The target was the coenzyme Q-binding protein COQ10 START domain-containing protein from the Terrabacteria group.

Target sequence: MAEIHKSATIDAPIEKVFDFVDDPANFPRYVPNVERVADVIRTEKRLGDSFRVIYKVLGVTFDEKFKVTAHQRPNRLDSSFEGGMKGTFTWSFAPEGNQTQIKVDIAYTLAGGPIGKAIDAMMLERTNEKTIEHTLQNIQKTLAGGAVSTG

Starting binder sequence: MDRDAVRGAIEEAIALLDAIRDGELTADEAAEKLSKIRLKGKRVLRDDPEGKRRFSRIVLAALDRVAADTTDPEELEGMYRRIRRFFERLRRQ

Predicted complex (target, then binder):
């Protein structure tokens, strides 16, 4: 089992940060190597929302079905995912003055079969860690100054 | 025979680093090729755990460089020299 734990401070109000992350259509804008999001299903209570994330890493295409398992605006968004990998993806948000502390906690295993044999698990783990670092940087670049500009 | 395969994989890693330095490959293309090189090296070095660890460290260091947001010519040159030194030691075995 691989684990990723990353955090960052985003120069924007918590509701803006949460809502940006909460919309899976935004993933290609800030998550490196995401090609598209597909099959978005929204529920009235948000639990059980699902979507597929298609991305390429180390020459291998992953097609991961995400399912929202907790939705507590603006503080918490949890999902499980299954496909080439299987695991959990948690976003946590807390206010820090006019800024937002964001945390990402991911736990996963690489599925067996052809995908597991085609990809180097250690290289994948290292690449996934860098991807999450860049993801948080991209969120900050995209949203920074929102609190100041709204004035 | 295993030595020749290991040497070949390491030489490919250096050529990939040169290609990245020269702007011939994207970071994603280089990372993909480094991953394939590591898979080959793991098979070739399966009976040499210490050699496998050394090879893996070098390939992971190369991956970190191609994934970096910043380009530092001195870091790239230092990494290139470390990889070349590793090749020279391995070749003498």

All structures and effects on binding were computational predictions, not measurements.

The first step changed binder alanine 31 to glutamine and was predicted to destabilize the complex severely. Ala31, in helix 2, had only grazed target Leu58 and Met123, and with glutamine the binder could not be placed reliably. A polar amide may have suited these hydrophobic neighbors poorly. The starting design remained the reference, the best design so far and the basis for the next step.

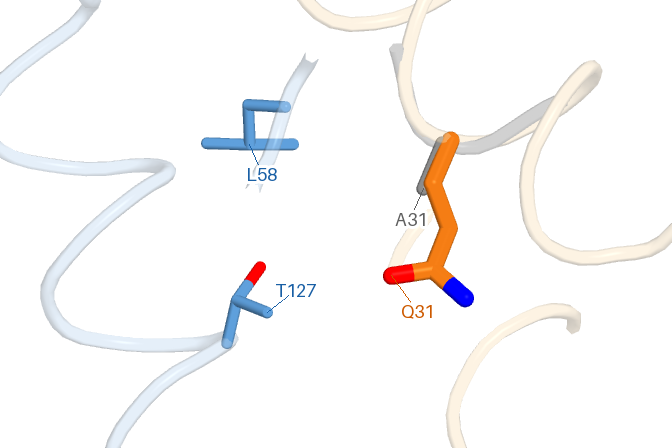
Alanine 31 to glutamine, with the old side chain in gray, the new one in orange, and target Leu58 and Thr127 in blue. The close-ups each come from a single predicted structure, whose polar contacts are dashed; some don't hold up in repeat predictions, and the text doesn't count them.

Changing serine 35 to aspartate and aspartate 64 to leucine gave much lower predicted affinity. In the reference, Ser35 lay against target Leu58 and Met123, and Asp64 in helix 3 formed a salt bridge with target Arg126. No dependable binding mode emerged for the variant. Either a charge beside hydrophobic residues or the loss of the ion pair could have been responsible, and neither change was kept.

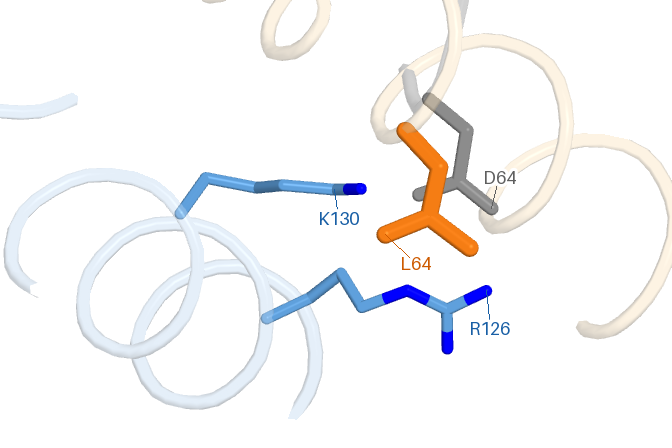
Aspartate 64 to leucine, overlaid on the reference pose near target Arg126 and Lys130.

With serine 35 to asparagine and aspartate 69 to glutamate, the design was predicted to bind far more tightly and became the reference. Asn35 kept the contact with target Leu58, traded Met123 for Ile119, and hydrogen-bonded to the target backbone at Ala118 and Asp120. Binder Leu39 also gained packing against target Ala118, and binder Lys42 a salt bridge with target Asp120. Loop position 69 had no persistent contact in either form, so anchoring of the target loop by the neutral amide was the likelier cause, although it was not isolated.

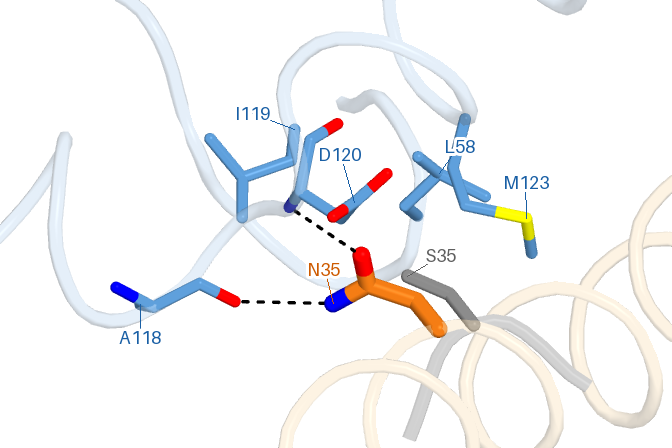
Serine 35 to asparagine, with target Leu58, Ala118, Ile119, Asp120 and Met123.

Arginine 38 to methionine, combined with alanine 67 to leucine, was predicted to stabilize the complex, and both changes were carried forward. Met38 gave up arginine's salt bridge to target Asp120 and its contact with Met122, but still rested on Asp120 and Met123. Leu67 packed against target Lys130, which alanine had scarcely reached. Binder Lys42 and Ser56 gained packing with target Asp120 and Met122, respectively. Added nonpolar contact may have outweighed the lost ion pair, but the share of each change was unresolved.

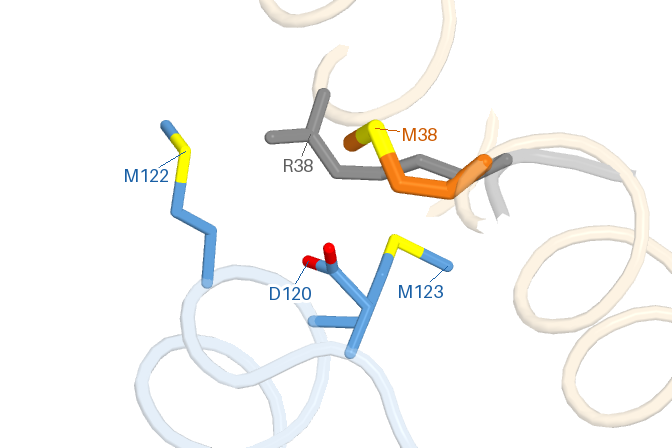
Arginine 38 to methionine, with target Asp120, Met122 and Met123.

After phenylalanine 86 was changed to glutamine, predicted affinity was higher, and this variant became the reference. Neither residue at this helix 4 position made a lasting contact with the target. Elsewhere, binder Glu69 gained a hydrogen bond to target His134 while approaching the like-charged target Glu133. The contacts did not clearly explain the gain, which may have been indirect.

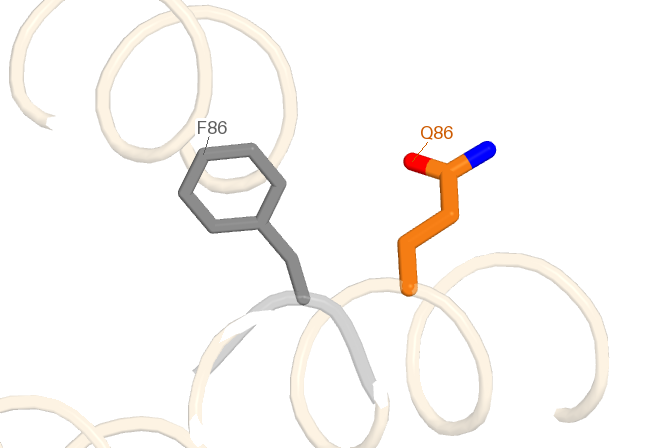
Phenylalanine 86 to glutamine, with the previous binder overlaid on the new pose and no target residue near enough to be drawn.

The next step paired methionine 38 to tyrosine with valine 59 to lysine and was predicted to weaken binding greatly. Tyr38 retained the contacts with target Asp120 and Met123, but Lys59 hardly met Met123, against which valine had packed. Binder Lys42 also lost its packing with target Asp120. The bulky ring, the charge beside a hydrophobic side chain, or both may have been at fault. The reference was retained.

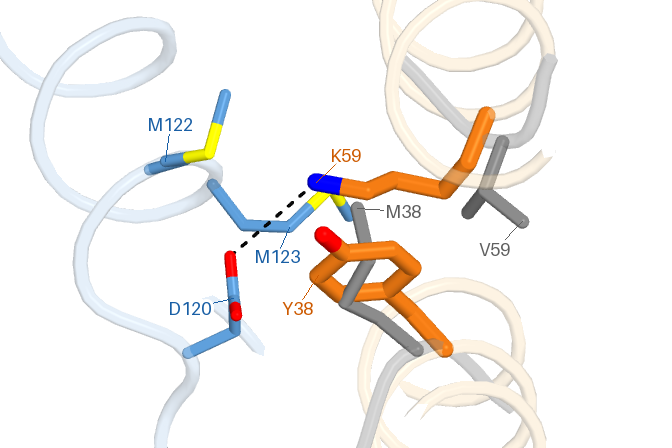
Methionine 38 to tyrosine and valine 59 to lysine, with target Asp120, Met122 and Met123.

A variant carrying only methionine 38 to histidine was predicted to bind worse and was set aside. His38 kept methionine's partners, added target Met122 and hydrogen-bonded to target Asp120. However, packing was lost between binder Asn35 and target Ile119, and between binder Lys42 and target Asp120. The rigid ring appeared to gain its contacts at its neighbors' expense.

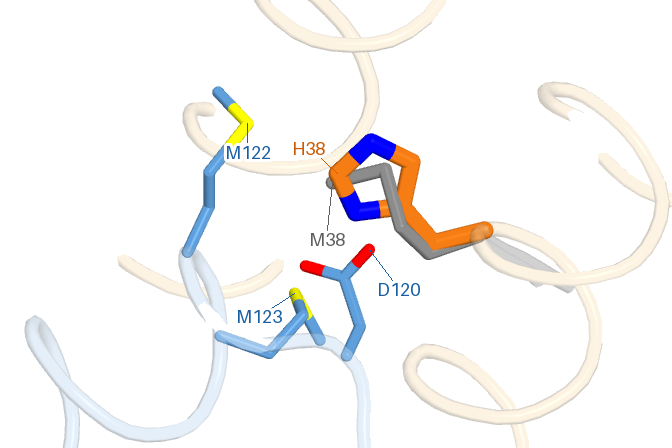
Methionine 38 to histidine, with target Asp120, Met122 and Met123.

Leucine 39 to arginine together with lysine 42 to tyrosine lowered predicted affinity sharply, and the pair was dropped. Leu39 had covered target Ala118, Ile119 and Asp120, whereas Arg39 reached only Ala118. Tyr42 replaced lysine's packing and salt bridge at target Asp120 with a hydrogen bond. Reduced hydrophobic coverage of the target loop was a plausible cause, though tyrosine could have contributed.

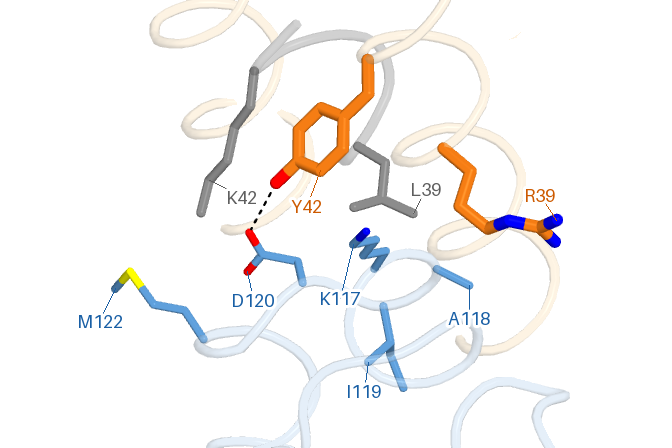
Leucine 39 to arginine and lysine 42 to tyrosine, with target Lys117 through Asp120 and Met122.

Lysine 42 to serine with glutamate 69 to glycine left predicted affinity about the same, so the reference stood. Ser42 only brushed target Asp120, with no salt bridge. Gly69 lost the hydrogen bonds to target His134 and Gln137, but also removed a negative charge near target Glu133. These polar interactions may have contributed little, or the losses may have been offset by relieved repulsion.

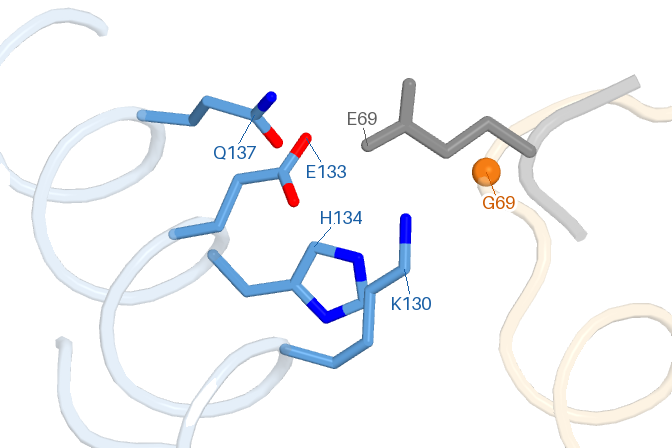
Glutamate 69 to glycine, with target Lys130, Glu133, His134 and Gln137.

Changing methionine 38 to phenylalanine was predicted to destabilize the complex strongly and was not adopted. Methionine had fitted against target Asp120 and Met123, but the variant's placement was too uncertain to assign contacts. Alongside the histidine and tyrosine variants, this suggested that the site accommodated a flexible chain better than an aromatic ring.

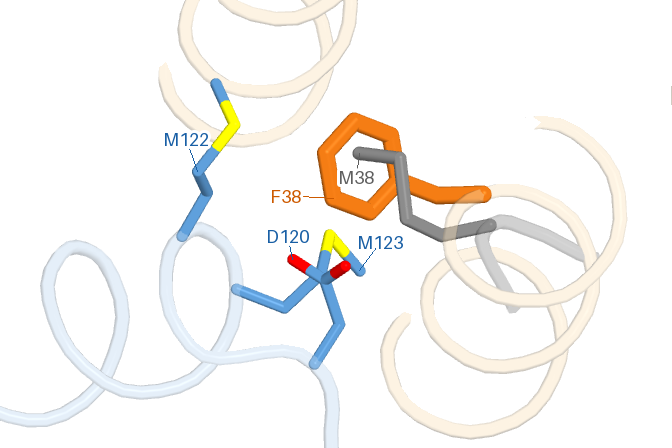
Methionine 38 to phenylalanine, overlaid on the reference pose near target Asp120, Met122 and Met123.

With lysine 42 to valine and leucine 67 to lysine, the design was predicted to bind far more weakly and was discarded. The binder shifted on the target: Val42 had no regular partner, and Lys67 skimmed target Ile115 where leucine had rested on target Lys130. Repulsion between the two lysines may have driven the shift, although an effect of valine could not be excluded.

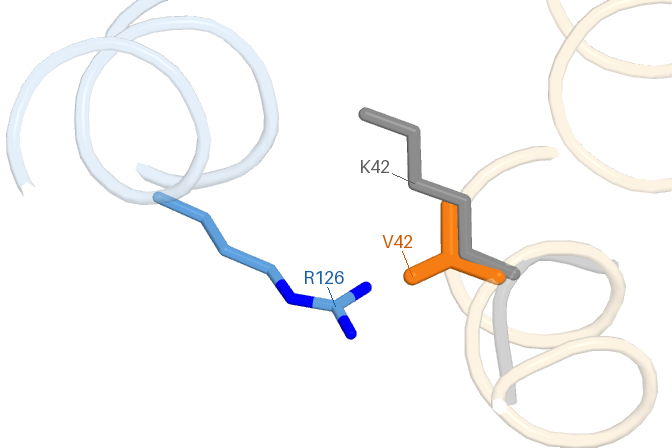
Lysine 42 to valine, with the previous binder overlaid on the new pose and target Arg126 drawn.

The combination of lysine 42 to glutamate and leucine 67 to serine was predicted to bind about as well as the reference, which was kept. Glu42 put a like charge beside target Asp120 in place of the salt bridge, and Ser67 made only marginal contact with target Lys130. This tolerance suggested that neither the ion pair nor the leucine packing was essential.

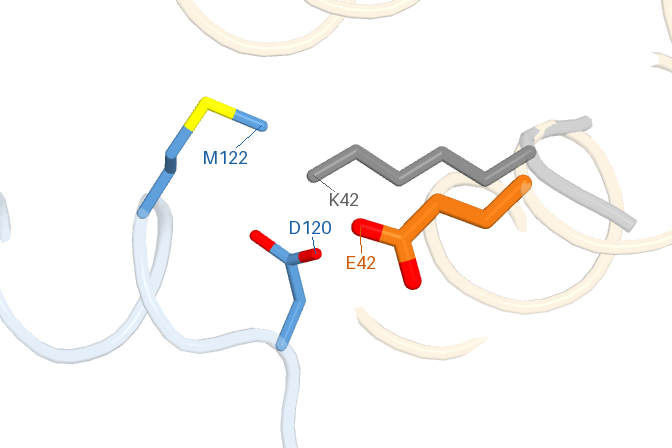
Lysine 42 to glutamate, with target Asp120 and Met122.

Alanine 31 to leucine and glutamate 69 to aspartate together had no appreciable effect on predicted affinity and were not carried forward. Leu31 settled against target Leu58, which alanine had only grazed. Asp69 stayed near target Glu133 and kept the hydrogen bond to His134, but not that to Gln137. The acceptance of leucine implied that glutamine's difficulty at position 31 lay more in polarity than in size.

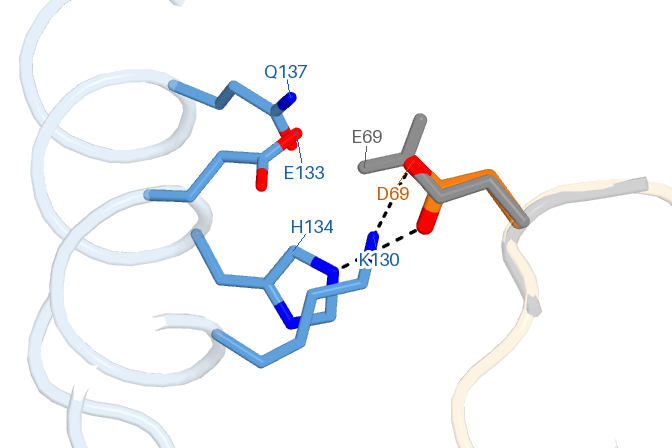
Glutamate 69 to aspartate, with target Lys130, Glu133, His134 and Gln137.

When alanine 31 to glutamine was combined with asparagine 35 to aspartate, predicted affinity was much lower, and the reference was retained. No trustworthy bound arrangement was obtained. Aspartate lacks the amide donor with which Asn35 could bond to the target backbone, and would bring a negative charge near target Asp120. However, Gln31 alone had been very unfavorable in the starting design, so the cost of Asp35 remained uncertain.

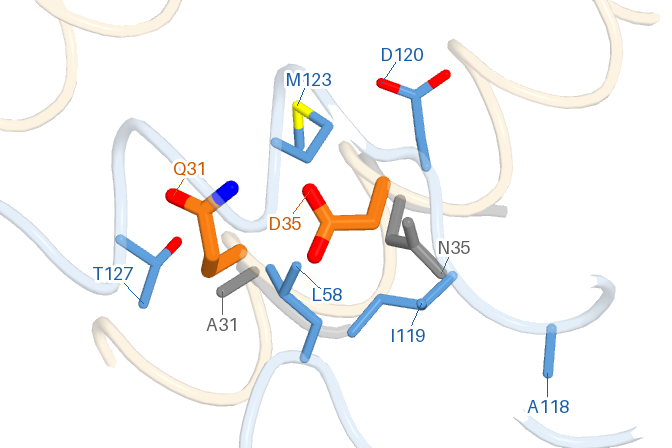
Alanine 31 to glutamine and asparagine 35 to aspartate, overlaid on the reference pose near target Leu58, Ala118 through Asp120, Met123 and Thr127.

Leucine 39 to isoleucine with lysine 42 to leucine left the predicted stability of the complex essentially unchanged, and the reference stood. Ile39 held on to target Ala118 and Ile119 but not Asp120. Leu42 lost the salt bridge and lightly touched target Asp120 and Met122, while binder Met38 gained contact with Met122. Preserved hydrophobic packing on the loop may have sufficed.

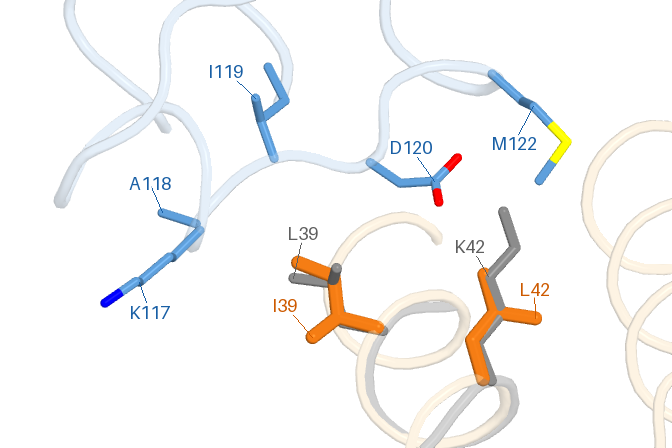
Leucine 39 to isoleucine and lysine 42 to leucine, with target Lys117 through Asp120 and Met122.

The best design overall came from the fifth step. It carried Asn35, Met38, Leu67, Glu69 and Gln86 and was predicted to bind far better than the start, with a confidently modelled interface.

Final binder sequence: MDRDAVRGAIEEAIALLDAIRDGELTADEAAEKLNKIMLKGKRVLRDDPEGKRRFSRIVLAALDRVLAETTDPEELEGMYRRIRRQFERLRRQ

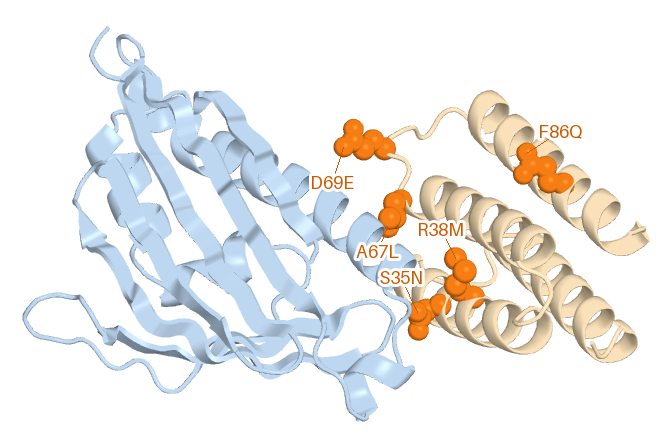
The final complex, with the target in pale blue, the binder in pale orange, and side chains that differ from the start as orange spheres.

Overall, the predictions favored a binder whose helix 2 held the target's Ala118 to Asp120 loop with a neutral amide at position 35, a flexible nonpolar chain at 38, and leucine or isoleucine at 39, while binder Glu32 lay against target Leu58 and Gly59. On helix 3, hydrophobic Val59, Leu60 and Leu63 covered the target patch of Met122, Met123 and Arg126, and binder Asp64 paired with Arg126, although none of these four was varied alone. Glutamine was preferred to phenylalanine at 86 despite making no steady contact. Binder positions 42 and 69 accepted varied side chains in paired changes, and 67 accepted leucine or serine. The predictions disfavored rings at 38 and glutamine at 31 and, on the evidence of paired changes only, aspartate at 35, leucine at 64, and positive charges at 39, 59 and 67.